Engineer: The target is coenzyme PQQ synthesis protein D from Thermoanaerobacterium, possibly just one domain of it. The site spans helices, neighbouring loops and the adjoining strands.

Target sequence: MRYKKNNYVFIRKENDEEYLLYNSKKNETLLMNDIGYIIFEFAIKYENLDDIIYNVCKFTGDDIDSAKYTIKNFIDELIDKEIIIKVEKYE

Starting antibody Fv: VH: EVQLVESGGGLMRPGGSLKLSCAASGFTLNGRIMSWVRQTPEKRLEWVAYINYYGNGTYYADTEKGRFTISRDNAKNTLYLQLSSLKIEDTAMYYCVRFDISEMTLKYWGQGTSVTVSS VL: DIKMTQSPSSMYASLGERVTFTCKASQDIDGFLSWFQQRPGKSPKTLIYRANSLSDGVPSRFSGSGSGQDYSLTISSLEYEDMGVYFCLQNEKFPKTFGGGTKLELK

Folding the sequences together gives this model.
Amino acid sequence: MRYKKNNYVFIRKENDEEYLLYNSKKNETLLMNDIGYIIFEFAIKYENLDDIIYNVCKFTGDDIDSAKYTIKNFIDELIDKEIIIKVEKYE
Amino acid sequence: EVQLVESGGGLMRPGGSLKLSCAASGFTLNGRIMSWVRQTPEKRLEWVAYINYYGNGTYYADTEKGRFTISRDNAKNTLYLQLSSLKIEDTAMYYCVRFDISEMTLKYWGQGTSVTVSS
Amino acid sequence: DIKMTQSPSSMYASLGERVTFTCKASQDIDGFLSWFQQRPGKSPKTLIYRANSLSDGVPSRFSGSGSGQDYSLTISSLEYEDMGVYFCLQNEKFPKTFGGGTKLELK
């Protein structure tokens, strides 16, 4: 299932270490670091969870079995906070 | 301003050991992907080692096979590369490099520290 | 390991010329290709990231293109400060690997 960035979400680099994602519709924020931002970028790039996990780990060099649940949990948080939303599958 | 200052290079004999340091300023090492890249006398660039954002995952090029150790001390904001069992082919300029997440590539390079291994 | 092959190994060009360097990957790297410039005596500097995006502060005369296995860097009008060695890097898969470089010299 493919996701896209919610149009109500704005991203601001707080400093060289952190990114702030602001959902203006929910008035909620999420702070993320380098790996969080990589997961976010790949979550909107690839079409399913397995491909997201595989490509994040290929990019970072992390072991898939060690990292997969952390990656999945962060993707679930992005969905829960509506930072990313499901792409409509109509024509 | 992001700055990376390497030190600890020098002239060594084969089989020797050396510890390189990279002092970071303008950012906190914790949460950052960091690398060591070296440039041979023939000017080839070779990735040497990587440490992930929390320091619990490390990766090394096959050419150093268990001879080098990347580590960091977040309290000192300093990255390290321990070189052991040095070989002549380890002769290079060693760069400390920070990965930039927005560009998703190596971006911030130090000035390098020179390691020469000769008999 | 993904092998990166740069062409040419060296090139002479005149000021104001359009020059193009190539970089070929041994497998598809999905646009995770960076270009670096190294001026004599200096550390490498990022020019292009993700195949075709300019890094901050890089003059617009530099451009990148390509996809899959085949990538290129173009300087639209060569300036004196552009002399040096140009490297590509694949950043898709560990180990991250560099091309052998292209040396650009003034004719």

Analyst: All structures and outcomes here are computed, not measured. Numbering is sequential along each chain; H: and L: mark the binder's heavy and light chains, and unprefixed residues are the target's. Each mutant is compared with the template, the best design so far.

Engineer: What does H:R32F/H:S102R do?

Analyst: Predicted affinity decreases. In CDR-H1, H:R32 forms a salt bridge with D34 and hydrogen-bonds to the D16 and E17 backbone, which phenylalanine cannot do. H:S102 only grazes Y19. The mutant has no reliable pose, so the cause is uncertain.

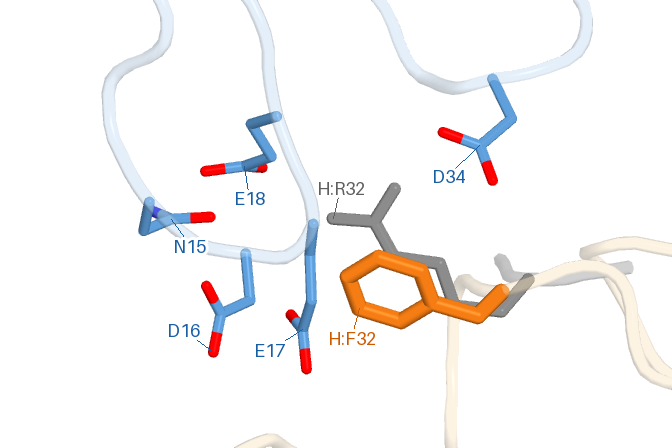
H:R32F near D16, E17 and D34, with the old side chain gray, the new one orange and target residues blue. Dashes in these pictures mark polar contacts in a single prediction; only those that persist from model to model count as bonds in the text.

Engineer: And H:G31R/L:F32V?

Analyst: Predicted affinity increases, making this the template. H:R31 finds no steady partner, and L:V32 merely brushes F59 where phenylalanine lay against F42, K45 and F59. The pose shifts, however: H:T28 releases E17, H:R32 pairs with it, H:I33 meets T60, and H:N52 bonds to the G61 backbone. That resettling may explain the gain.

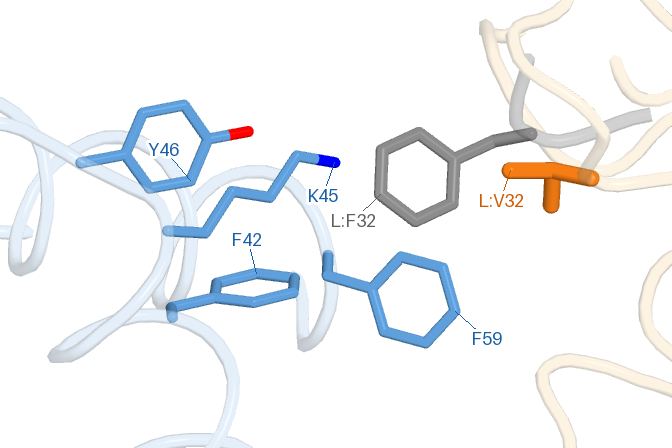
L:F32V beside F42, K45 and F59.

Engineer: What about H:F99I/H:M104F/L:D30S?

Analyst: Predicted affinity decreases sharply, with no dependable pose. In the template, CDR-H3 residues H:F99 and H:M104 cover F59, the latter also F42, while L:D30 pairs with K45. Reshaping that hydrophobic fit while removing a salt bridge may be too much.

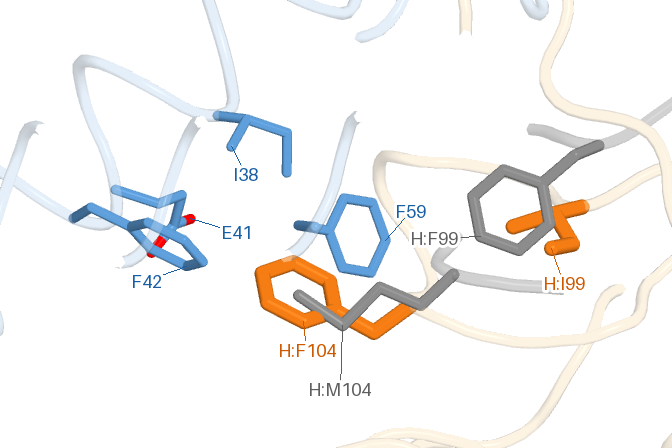
H:M104F/H:F99I near I38, F42 and F59.

Engineer: How does H:Y53A/H:Y54D/H:S102R fare?

Analyst: Predicted affinity holds steady. In CDR-H2, alanine gives up I35, and aspartate replaces a ring against D62 with a like charge. H:R102 keeps serine's contacts with Y19 and Y37 but approaches the positive K13. The contacts don't explain why these apparent costs are tolerated.

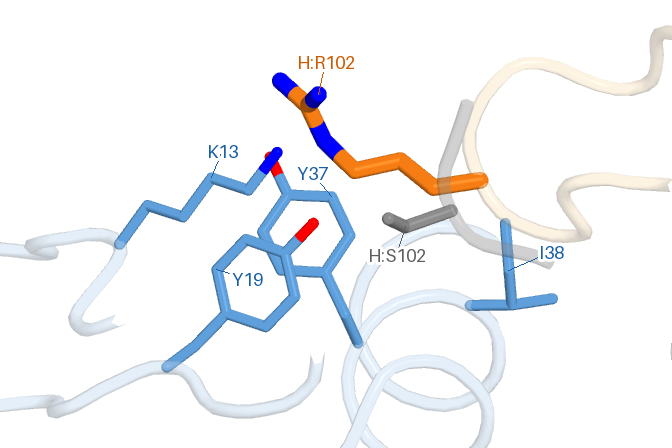
H:S102R among K13, Y19 and Y37.

Engineer: What happens with H:R32K/H:I33T?

Analyst: There is a decrease in predicted affinity. Lysine keeps the E17 salt bridge but loses D34, and the smaller, polar threonine leaves T60. Either loss could contribute.

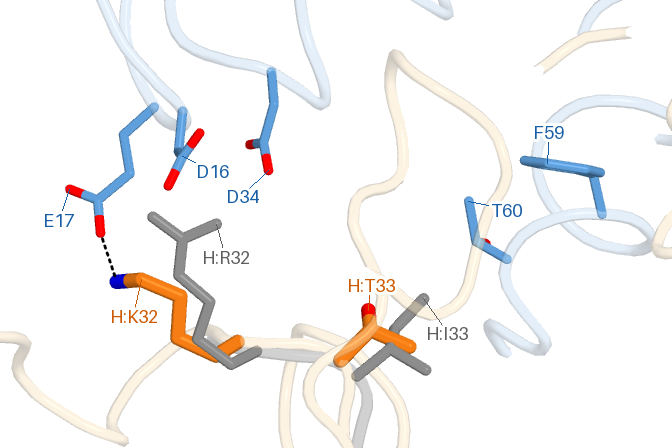
H:R32K/H:I33T near E17, D34 and T60.

Engineer: And H:Y59R/H:I101E?

Analyst: Predicted affinity decreases steeply, and no convincing pose emerges. H:Y59 normally rests on G61 and bonds to its backbone, while H:I101 sits against I38 and F59. Burying glutamate among those nonpolar side chains is plausibly costly, since it must shed water.

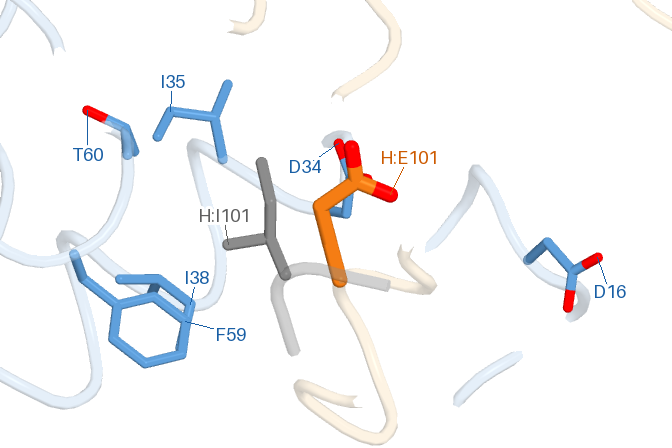
H:I101E overlaid on the template's pose, near I38 and F59.

Engineer: What does H:R32Y/H:I101L give?

Analyst: Predicted affinity is essentially unchanged. Tyrosine gives up arginine's salt bridges but hydrogen-bonds to E17, which now also pairs with H:R31. Leucine keeps F59 and trades I38 for D34 and I35, while H:Y50 leaves T60. Gains and losses may cancel.

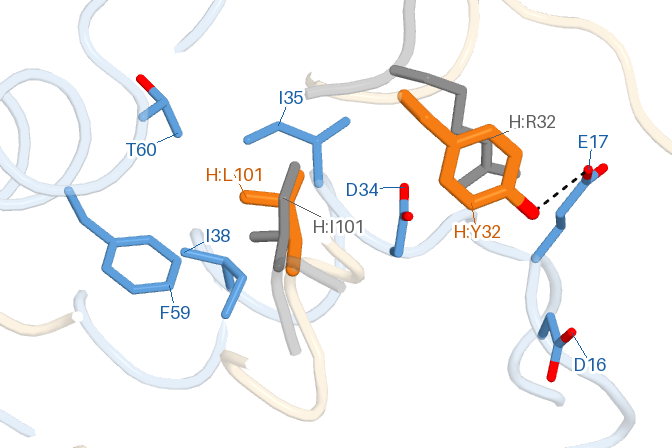
H:I101L/H:R32Y near E17, D34, I35 and F59.

Engineer: And H:I101L/H:M104L?

Analyst: Predicted affinity increases, and both edits carry forward. H:L101 retains I38 and F59 and extends to D34, I35 and T60. H:L104 keeps F59 but drops methionine's contact with F42. H:F99 leaves F59 as L:V32 settles onto it, and H:Y53 gains a backbone hydrogen bond with T60. Leucine's branching may suit this nonpolar surface, though neither edit is tested alone.

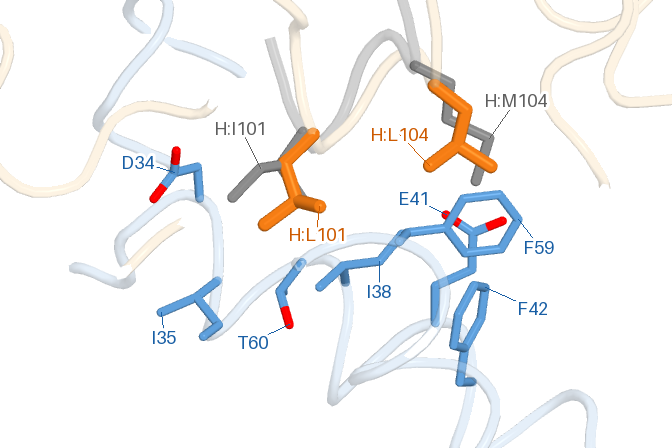
H:I101L/H:M104L near I35, I38, F59 and T60.

Engineer: How about H:R32I/H:Y53W?

Analyst: The decrease in predicted affinity is large. Isoleucine cannot replace arginine's salt bridges to E17 and D34, and tryptophan may crowd the place tyrosine occupies against I35 and T60. Without a trustworthy pose, both remain guesses.

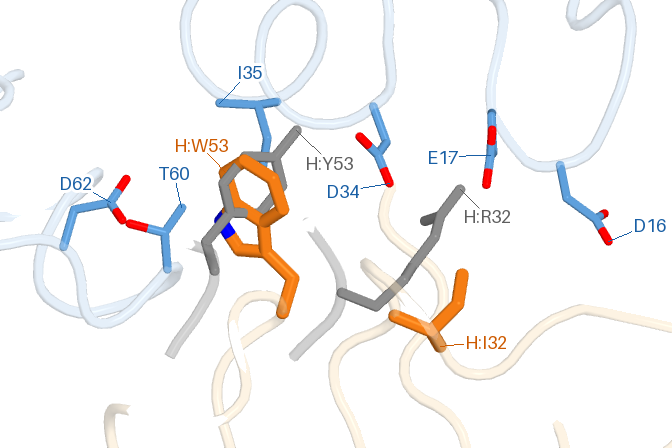
H:Y53W/H:R32I near E17, D34, I35 and T60.

Engineer: What comes of H:R32F/H:T58S/H:D100N?

Analyst: Predicted affinity stays about level. Phenylalanine still lies against E17 without the salt bridges, asparagine removes a negative charge near D16, and H:58 has no steady contact either way. Relieved repulsion may offset the lost pairing. Evidently H:R32F is tolerable in this setting.

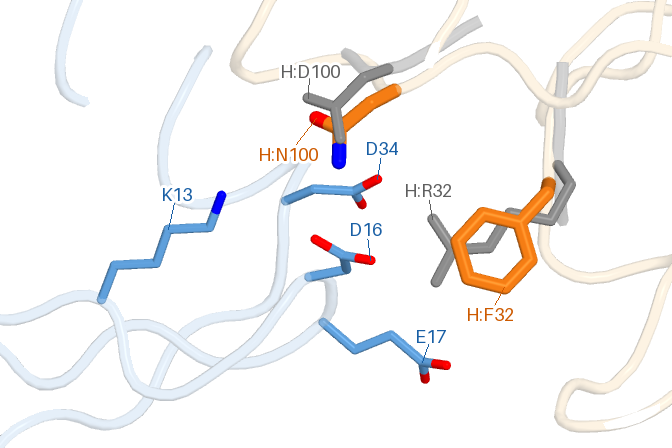
H:R32F/H:D100N near D16, E17 and D34.

Engineer: And H:Y53R/L:V32F/L:N52S?

Analyst: No real change in predicted affinity. Arginine keeps I35 and T60 but loses the backbone bond. The restored L:F32 regains F42 and K45, while L:52 stays out of contact. Meanwhile H:R32 loses D34 and H:N52 loses D62, perhaps offsetting the extra packing.

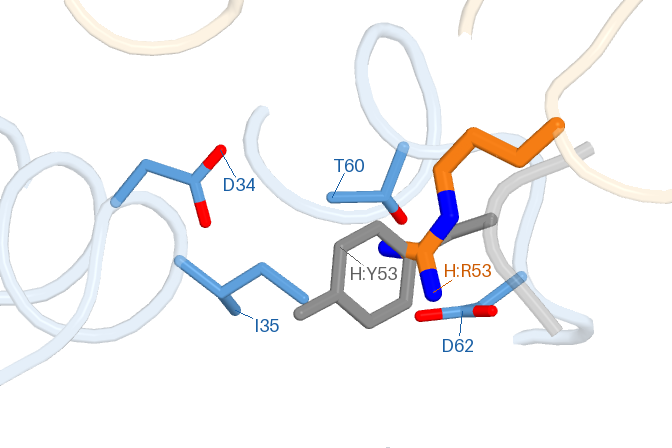
H:Y53R beside I35 and T60.

Engineer: What about H:Y53A/H:Y54D/L:F94T?

Analyst: Predicted affinity is much the same. Alanine only skims T60, aspartate again faces the like-charged D62, and threonine loses a marginal touch on K58. The CDR-H2 rings at these positions appear dispensable despite their contacts.

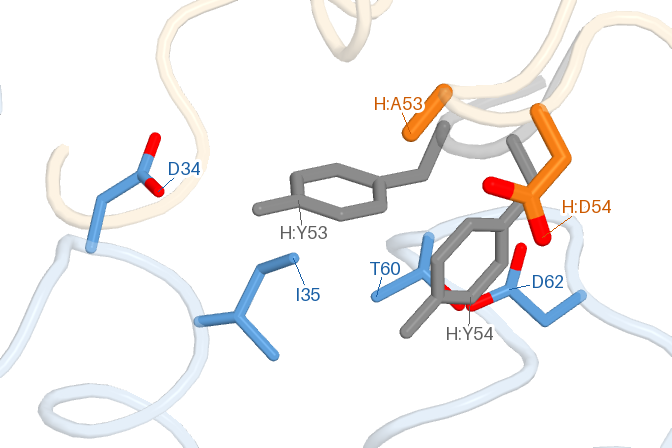
H:Y53A/H:Y54D near I35, T60 and D62.

Engineer: And H:I33S/H:L104I?

Analyst: Predicted affinity decreases greatly, and the pose becomes uncertain. Serine offers little to replace isoleucine against T60. At H:104, isoleucine branches closer to the backbone than leucine and may fit F59 poorly.

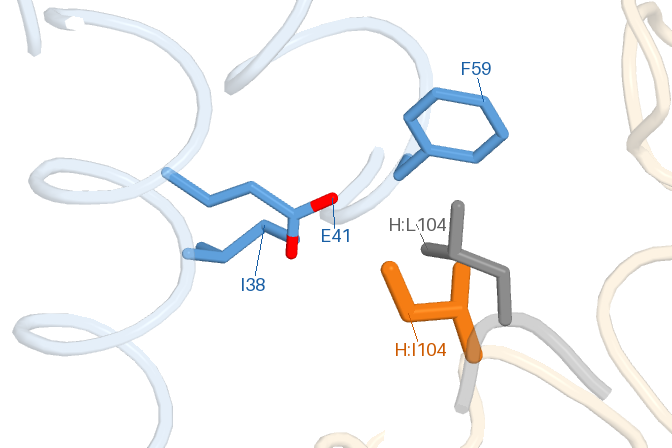
H:L104I overlaid on the template's pose, near I38 and F59.

Engineer: What does H:Y50K/H:Y54R/H:L101R do?

Analyst: It brings a large decrease in predicted affinity, in a different pose. H:K50 bonds to the G61 backbone in place of F59 and T60. H:R54 leaves D62 for salt bridges with E17 and D34. H:R101 keeps only F59 from leucine's broad footprint. The new charge pairs apparently cannot compensate.

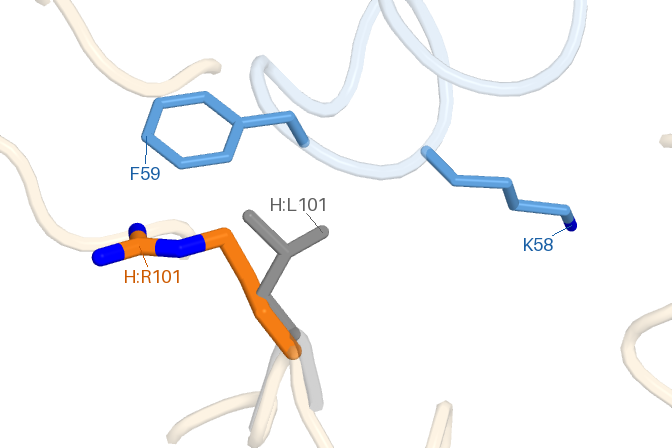
H:L101R near K58 and F59, with the earlier binder overlaid on the new pose.

Engineer: How does L:V32R/L:R50I fare?

Analyst: Predicted affinity decreases heavily, with no credible pose. The edits put a charge where valine meets F59 and remove the CDR-L2 salt bridge to E41. Either could be damaging.

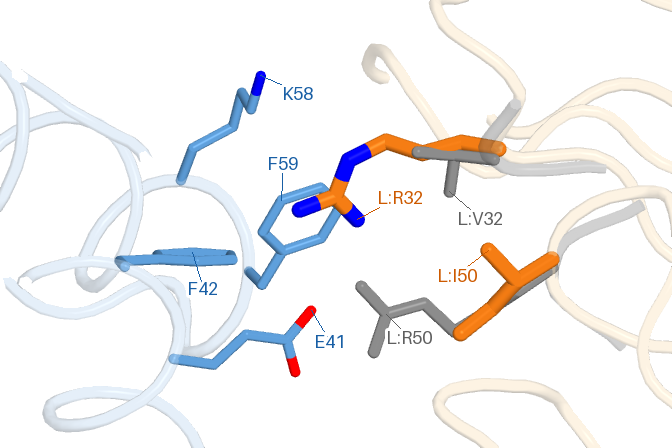
L:V32R/L:R50I overlaid on the template's pose, near E41 and F59.

Engineer: And H:I33Q/H:Y53M/L:D30R?

Analyst: Predicted affinity decreases. Glutamine exchanges T60 packing for a bond to the F59 backbone, and methionine keeps T60 but loses I35. L:R30 reaches Y46 and makes a backbone hydrogen bond to K45, but forfeits that salt bridge. The replacements seem worth less than the originals.

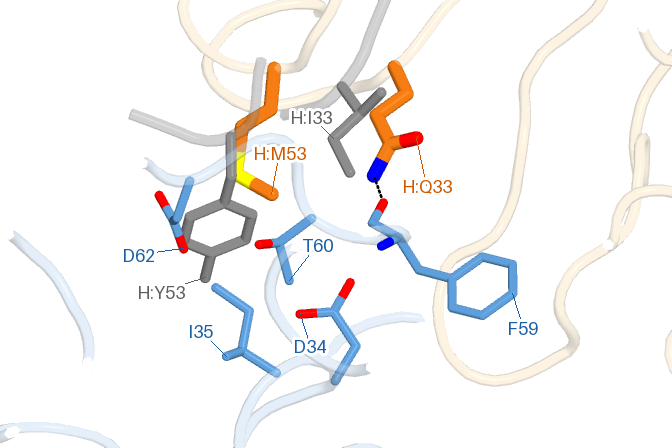
H:Y53M/H:I33Q near I35, F59 and T60.

Engineer: What happens with H:G57N/H:D100N/L:N91I?

Analyst: Predicted affinity increases, so this becomes the template. H:N57 adds a hydrogen bond to the G61 backbone, H:N100 removes a like charge near D16, and L:I91 in CDR-L3 packs against F59, which asparagine only brushed. These may together outweigh the loss of H:Y50's bonds to F59 and T60 and H:R98's pairing with D16.

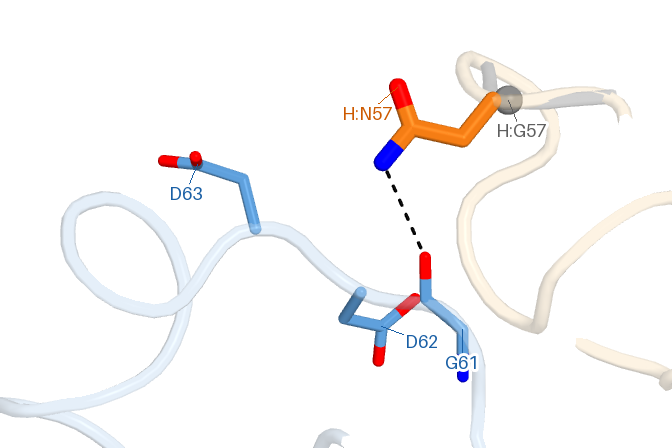
H:G57N beside G61 and D62.

Engineer: Which design is best overall?

Analyst: That last one, carrying H:G31R/H:G57N/H:D100N/H:I101L/H:M104L/L:F32V/L:N91I. Its modelled interface is confident, and its predicted affinity is far above the starting design's.

Final sequence: VH: EVQLVESGGGLMRPGGSLKLSCAASGFTLNRRIMSWVRQTPEKRLEWVAYINYYGNNTYYADTEKGRFTISRDNAKNTLYLQLSSLKIEDTAMYYCVRFNLSELTLKYWGQGTSVTVSS VL: DIKMTQSPSSMYASLGERVTFTCKASQDIDGVLSWFQQRPGKSPKTLIYRANSLSDGVPSRFSGSGSGQDYSLTISSLEYEDMGVYFCLQIEKFPKTFGGGTKLELK

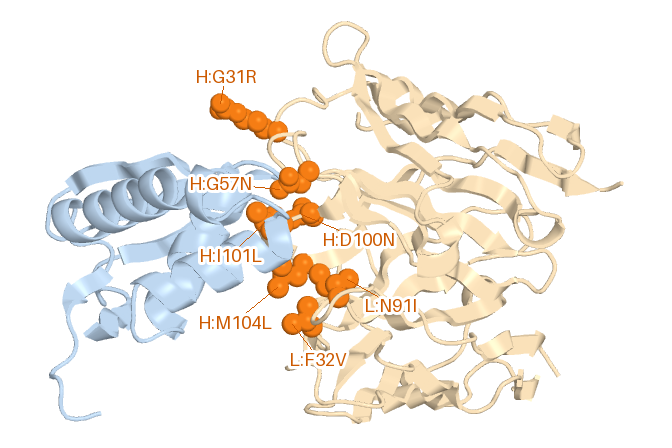
The final complex, with the target pale blue, the binder pale orange and side chains that differ from the start as orange spheres.

Engineer: What does this target want from a binder?

Analyst: The predictions favor aliphatic side chains around F59, I35 and I38: leucine at H:101 and H:104, isoleucine at L:91 and valine at L:32, where phenylalanine is also tolerated. They favor H:I33 against T60, and hydrogen-bonding groups at H:N52, H:N57 and H:Y59 along G61 and D62.

Around that core, the favored design matches charges, with H:R32 at E17, L:R50 at E41, L:D30 at K45 and L:E92 at K58, and places neutral H:N100 near D16. H:53 and H:54 accept some variety, and H:32 can be aromatic in some settings.

The predictions argue against charges at H:101 or L:32, polar replacements for H:I33, phenylalanine or isoleucine at H:104, and breaking the light chain's salt bridges to K45 and E41. Because edits always come in groups, each preference is an inference.